Engineer: The target is a beta-ketoacyl synthase-like N-terminal domain-containing protein from Rathayibacter toxicus.

Target sequence: MTLGLRIRALVGTAVNPPAVPGFILSQFAPSVLDAANRALRDAALTEAERTLTGILLLTPCGDSETRDIVKQILDEHRRLSPLLLVQSTPTSIAGKIAADWGLTGPITTLATEQKLDGPVVAAIAVELLSDDDLTALLVIRQTPPTADTPALAAASVLSRKERT

Starting nanobody, numbered sequentially: QVQLVESGGGLVQAGGSLRLSCAASGYTAGLSAYGWFRQAPGKEREGVAAMLDLIGLTLYADSVKGRFTISRDKGKNTVYLQMDSLKPEDTATYYCAANSAGGNMDEFKQWGQGTQVTVSS

The two are predicted to dock like this:
Amino acid sequence: MTLGLRIRALVGTAVNPPAVPGFILSQFAPSVLDAANRALRDAALTEAERTLTGILLLTPCGDSETRDIVKQILDEHRRLSPLLLVQSTPTSIAGKIAADWGLTGPITTLATEQKLDGPVVAAIAVELLSDDDLTALLVIRQTPPTADTPALAAASVLSRKERT
Amino acid sequence: QVQLVESGGGLVQAGGSLRLSCAASGYTAGLSAYGWFRQAPGKEREGVAAMLDLIGLTLYADSVKGRFTISRDKGKNTVYLQMDSLKPEDTATYYCAANSAGGNMDEFKQWGQGTQVTVSS
């Protein structure tokens, strides 16, 4: 080889991902969580591996639907629940994934309109794995909805090539 | 079942270019990872490039970074390897590989027959 990485899992989200309590205003968090859960199940990481696993969430716009609702509430001078503000950030669902699975590595969220090409994504993943001496990295790419497609997510679990 | 057929190999002088093609046919729905591998005589097969379309990740071996480019035409179910600035050490049989989403992806499950690339000095 030597591509430098093992691909432990690669999945896309289901058409109708399960609802997520506390993330009810859009399909952003349900799609991200479904893809992450399926990828982590397929990767079958040990508890030791999970404690050395980080998250990289790639989303061009974040949860724009929830954010628009929050903005409307504020523009109408209504009271806004602090929990709703938390739900409007893309890092919140990454934090839930980390808590649910016992992932204690760093969480990195890249929310940029610019298209990141595949070699740049690979370089970021390699750096995150090396910089924090992680055993694995959960990479999630979220695709915002269009008129013809719902919000989608895909996830992969990457690890460094084994040294033993 | 899925079949992968490589083409575009041949003899080329050092510094030259070749473009390998890998046509996928059969039950191709659900293919989500693609790779190019190579094997020189007397050596183990090594990964050259991989593409994980679902997450937009592209990997290259250090020895080919900046010279080789993997790409895909979804409409033709075809994966390409553009090889520029070829060196004699790139001489090998090149194999296309693919896998569907799900499960452990340590091993690609679908393989082509291979195409020979020979780079003369």
């Amino acid at each position: 080889m030597t591509l430098g990485l093992r691909i432990r899992a690669l999945v896309g989200t289901a058409v109708n991902p399960p609802a997520v309590p506390g993330f009810i205003l859009s399909q952003f968090a349900p799609s991200v969580l479904d893809a992450a859960n399926r990828a982590l199940r397929d990767a079958a990481l040990t508890e030791a591996e999970r404690t050395l696993t980080g998250i990289l969430l790639l989303t061009p716009c974040g949860d724009s639907e929830t954010r628009d609702i929050v903005k409307q509430i504020l523009d109408e001078h209504r009271r806004l629940s602090p929990l709703l503000l938390v739900q409007s950030t893309p890092t919140s669902i990454a934090g839930k994934i980390a808590a649910d699975w016992g992932l204690t590595g760093p969480i990195t969220t890249l929310a940029t309109e610019q298209k990141l090409d595949g070699p740049v994504v690979a370089a970021i993943a390699v750096e995150l794995l090396s910089d924090d001496d992680l055993t694995a990295l959960l990479v999630i790419r979220q695709t915002p909805p269009t008129a013809d497609t719902p919000a989608l997510a895909a996830a992969s679990v990457l690890s460094r090539k084994e040294r033993t | 079942q899925v079949q992968l057929v490589e083409s575009g190999g041949g003899l080329v002088q050092a510094g030259g270019s070749l473009r390998l093609s890998c046509a996928a046919s059969g039950y191709t729905a659900g293919l989500s990872a693609y790779g190019w591998f190579r094997q020189a005589p007397g050596k183990e097969r090594e990964g050259v490039a991989a593409m994980l379309d679902l997450i937009g990740l592209t990997l290259y071996a250090d020895s080919v970074k900046g010279r080789f480019t993997i790409s895909r035409d979804k409409g033709k179910n075809t994966v390409y390897l553009q090889m520029d600035s070829l060196k004699p050490e790139d001489t090998a049989t090149y194999y296309c590989a693919a896998n569907s989403a799900g499960g452990n992806m340590d091993e690609f499950k679908q393989w082509g027959q291979g195409t020979q690339v020979t780079v003369s000095s």

Analyst: Every structure and outcome here is computed, with nothing measured in a lab.

Engineer: What do I55M, G102W and N104A do to the nanobody?

Analyst: Together they are predicted to be very harmful, leaving no reliable pose. In CDR2, I55 normally nestles among target L10, V139, R141 and A154 to S156. In CDR3, G102 pairs its backbone with target L10, while N104 makes little contact. Tryptophan may crowd that pairing.

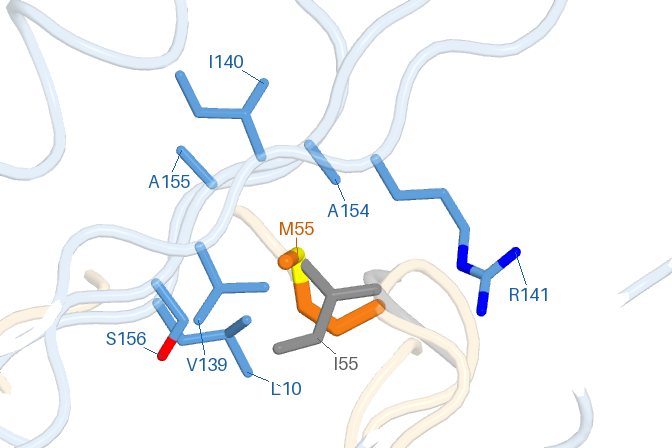
I55M near target L10, V139 and R141, with the old side chain gray, the new orange and target residues blue. Only one of the repeated predictions is pictured each time, with dashes for its possible hydrogen bonds; the text counts only contacts that most of the models share.

Engineer: What about S32K, I55Y and G56R?

Analyst: This mutant is predicted to be very harmful, with no dependable placement. S32, in CDR1, and G56 only graze the target, so I suspect tyrosine is too bulky for the site I55 fills.

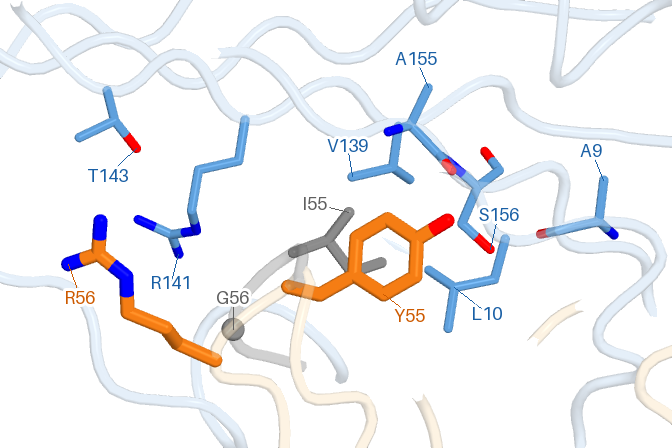
I55Y and G56R overlaid on the earlier pose, near target L10, V139 and R141.

Engineer: And L52S, N104G and M105L?

Analyst: They are predicted to do severe harm, and the binding mode becomes uncertain. L52 and M105 both rest against target I7 and L10. Serine would cover less of that hydrophobic patch, and glycine may loosen CDR3.

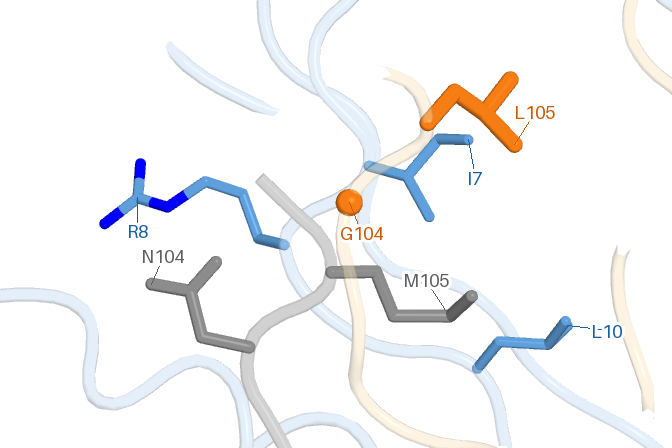
M105L and N104G overlaid on the earlier pose, beside target I7, R8 and L10.

Engineer: How does L54A with L57Q fare?

Analyst: The pair is predicted to be very harmful, yielding no convincing complex. L54 lies against target L10, V11 and A154, and L57 against the helix residues V121 and A122. Shrinking one leucine and making the other polar probably weakens both nonpolar contacts.

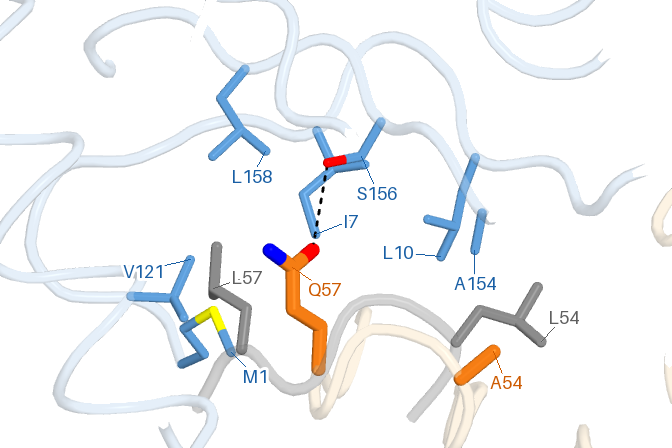
L54A and L57Q near target L10, V121 and A154.

Engineer: Suppose we take L59F, A101L and D106L.

Analyst: That is predicted to be very harmful, with no trustworthy pose. L59 touches target L3 and L5, A101 brushes L10 and V11, and D106 forms a salt bridge with target R6. Leucine cannot supply that charge, though the other substitutions may matter too.

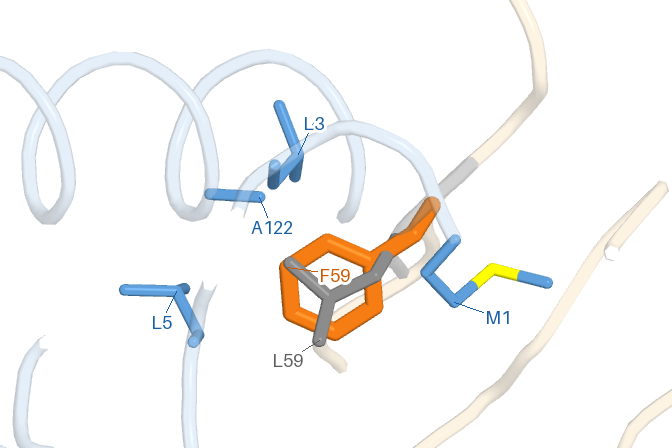
L59F beside target L3, L5 and A122.

Engineer: What of L59K, G103D and D106S?

Analyst: They are predicted to be very harmful, and the nanobody finds no clear position. Lysine would bring charge to target L3 and L5, and serine cannot keep the R6 salt bridge. G103 hydrogen-bonds through its backbone to target D42, which might repel an aspartate.

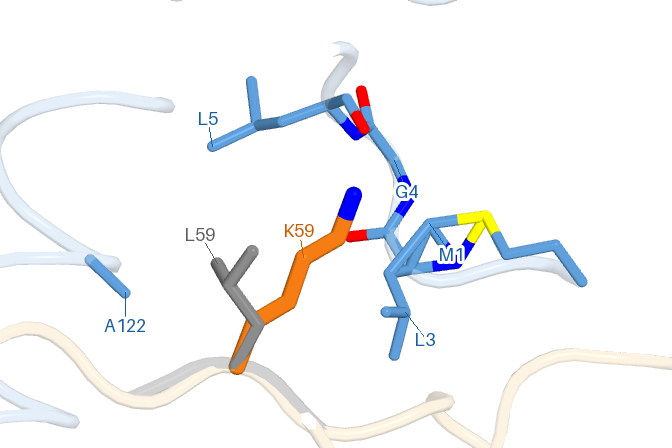
L59K overlaid on the earlier pose, near target L3 and L5.

Engineer: How about G56E, L57V and D106W?

Analyst: Great harm is predicted, again without a credible pose. Tryptophan gives up the charge facing target R6, valine may fall short of V121 and A122, and glutamate would sit near the target's acidic D117. Their effects cannot be separated.

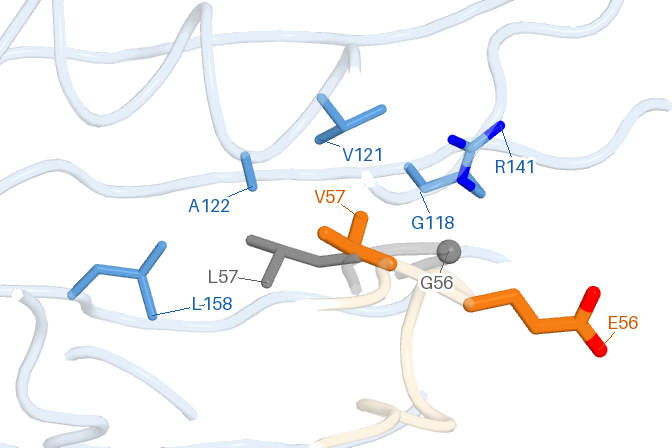
L57V and G56E overlaid on the earlier pose, near target V121, A122 and R141.

Engineer: What happens with L54V, A101D and G103N?

Analyst: These are predicted to be harmless but no improvement, so the starting sequence remains the working design. V54 keeps target L10 and A154, trading V11 for G12. D101 gains packing on target V11 and a hydrogen bond to the G12 backbone. However, N103 loses hold of target D42, and G102 loses its bond to L10, so gains and losses may cancel.

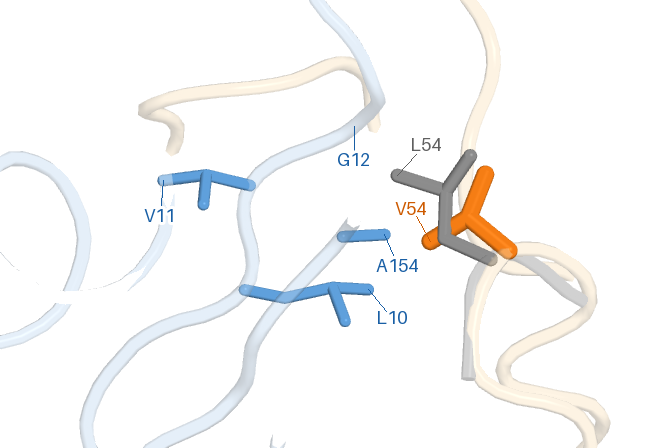
L54V among target L10, V11, G12 and A154.

Engineer: And G56Q, A101E and G103R?

Analyst: They are predicted to be very helpful, and this mutant becomes the working design. Q56 reaches target R141, which glycine hardly touched. E101 leans on target V11 and hydrogen-bonds to the G12 backbone, while R103 replaces glycine's backbone bond to D42 with a salt bridge. N104 also gains hydrogen bonds to target R6 and the R8 backbone. A better anchored CDR3 is a plausible explanation, but no single substitution can take the credit.

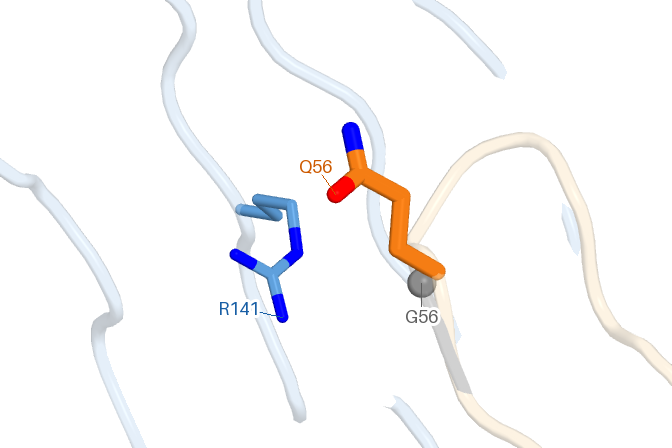
G56Q beside target R141.

Engineer: What do L57M and R103A do on that background?

Analyst: The pair is predicted to be helpful and joins the working design. M57 keeps leucine's contacts with target V121 and A122 and adds L158, perhaps because its longer, flexible chain reaches farther. A103 still touches target D42 without the salt bridge, so that bridge appears dispensable.

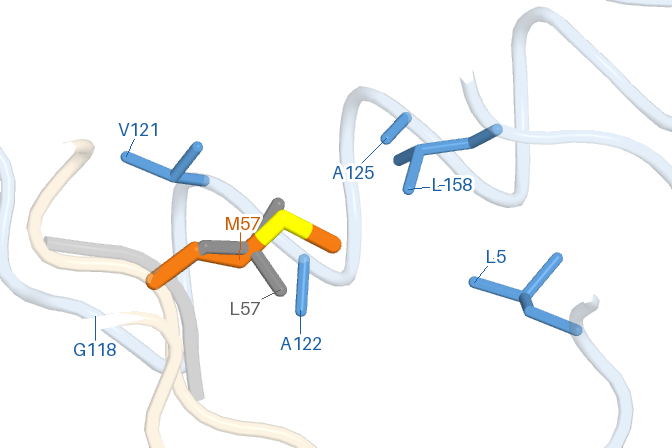
L57M near target V121, A122 and L158.

Engineer: What about I55V with D106H?

Analyst: That mutant is predicted to be very harmful. The shorter V55 keeps its backbone bond to target R141 and touches S156, but stops packing against V139 and R141. H106 stays beside target R6 without the salt bridge, and N104 loses its bond to R6 too. Either site could be responsible.

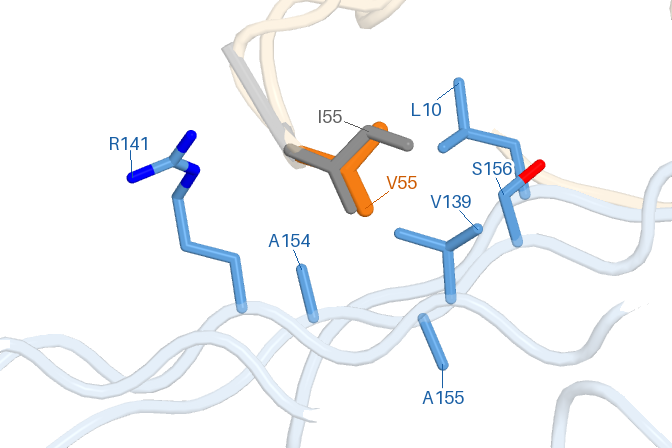
I55V among target L10, V139, R141 and S156.

Engineer: And Q56D with M105L?

Analyst: They are predicted to be harmful. D56 gains salt bridges to target K115 and R141, and L105 keeps methionine's contacts with I7, A9 and L10. N104 loses its bond to target R6, but the contacts do not clearly explain the decline.

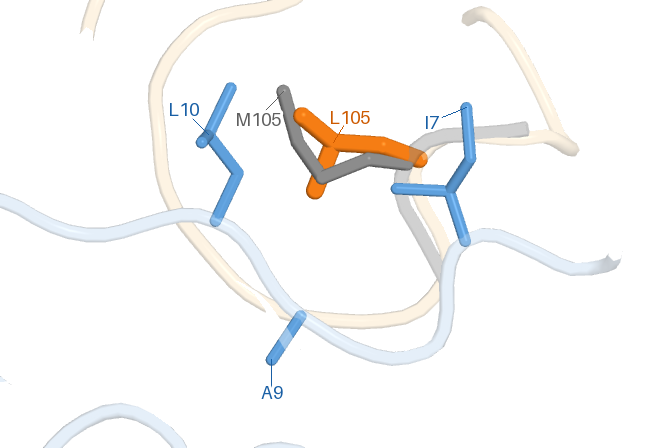
M105L beside target I7, A9 and L10.

Engineer: How do A50V, Q56R and A103R fare?

Analyst: This set is predicted to be helpful, giving a new working design. In CDR2, V50 packs against target T2 and L3, where alanine only skimmed L3. R56 adds a salt bridge to target D117 and a backbone bond to G118, despite lying near the like-charged R141. R103 touches target D42 without a salt bridge, and framework Y60 now meets target P119. The added CDR2 contacts may explain the gain.

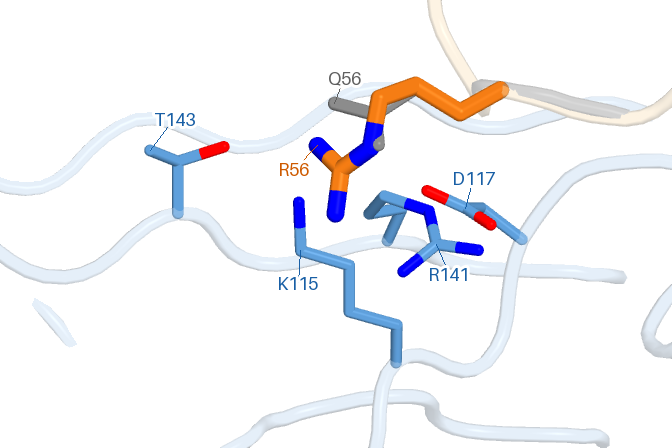
Q56R near target K115, D117 and R141.

Engineer: What comes of S32P, D106S and F108L?

Analyst: The combination is predicted to be very harmful. D106 was bridging to target R6 and hydrogen-bonding to M1, T2 and I7, whereas serine merely grazes I7. E101 also loses its bond to target G12. Binder positions 32 and 108 make little contact before or after, so D106S is the likeliest cause, though altered loop shape could contribute.

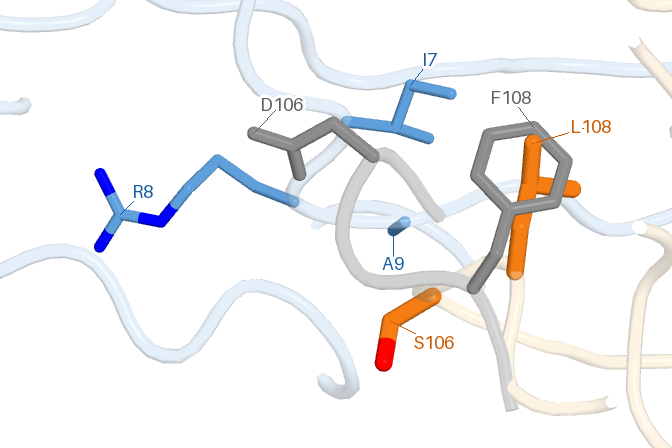
D106S and F108L near target I7, R8 and A9, with the old binder overlaid on the new pose.

Engineer: And L52F, G102M and R103Q?

Analyst: Severe harm is predicted. F52 retains target I7 and L10, but M102 loses glycine's backbone bond to L10, and Q103 leaves D42. I55 also slips off target V139 and R141, and R56 loses its D117 salt bridge. The larger side chains at 52 and 102 may shift both loops.

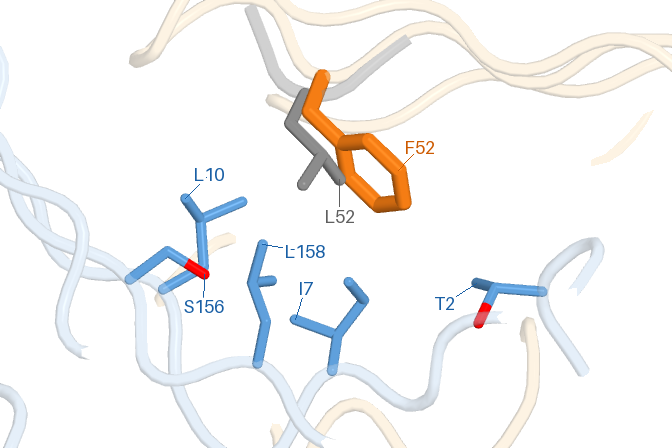
L52F near target I7 and L10.

Engineer: What about I55D, G102N and R103N?

Analyst: They are predicted to be very harmful, with no reliable pose. Aspartate would put charge against target L10 and V139, which probably suit isoleucine better. The asparagines may also disturb the contacts of G102 with target L10 and R103 with D42.

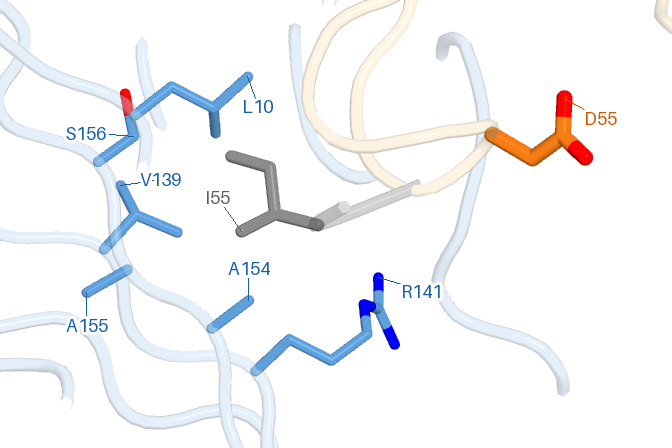
I55D overlaid on the earlier pose, near target L10, V139 and R141.

Engineer: Which design is best overall?

Analyst: The working design carrying A50V, G56R, L57M, A101E and G103R relative to the start. It is predicted to be much better, with a confidently modelled interface.

Its sequence is: QVQLVESGGGLVQAGGSLRLSCAASGYTAGLSAYGWFRQAPGKEREGVAVMLDLIRMTLYADSVKGRFTISRDKGKNTVYLQMDSLKPEDTATYYCAANSEGRNMDEFKQWGQGTQVTVSS

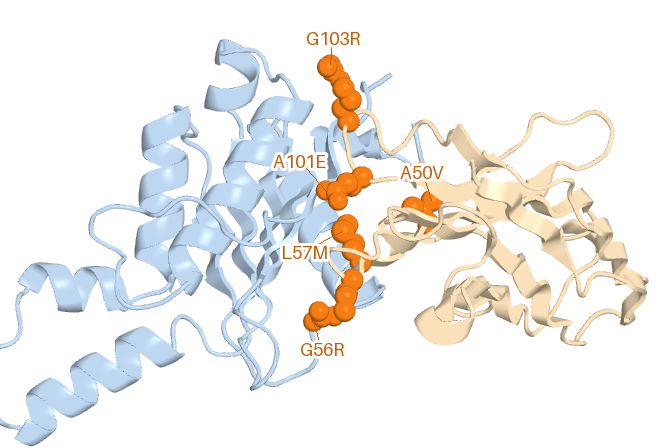
The final complex, with the target pale blue, the binder pale orange and side chains that differ from the start as orange spheres.

Engineer: What does this target want from a binder?

Analyst: The predictions favor hydrophobic CDR2 side chains: V50 and L59 over target L3, L52 and L54 around L10, I55 reaching V139, and M57 against V121, A122 and L158. Beside them, R56 pairs with target D117, and the T58 backbone with G118.

In CDR3, they favor backbone bonds from G102, N104 and M105 to the target strand spanning I7 to L10, with M105 adding nonpolar packing. Acidic side chains suit binder 101, near the target's G12 backbone, and 106, facing R6. Position 103 accepts alanine or arginine.

Avoid replacing I55, G102 or D106, or putting polar residues on the hydrophobic patches. Every mutant that did so is predicted to be much worse, although each carried several substitutions. Extra salt bridges alone do not guarantee a better prediction.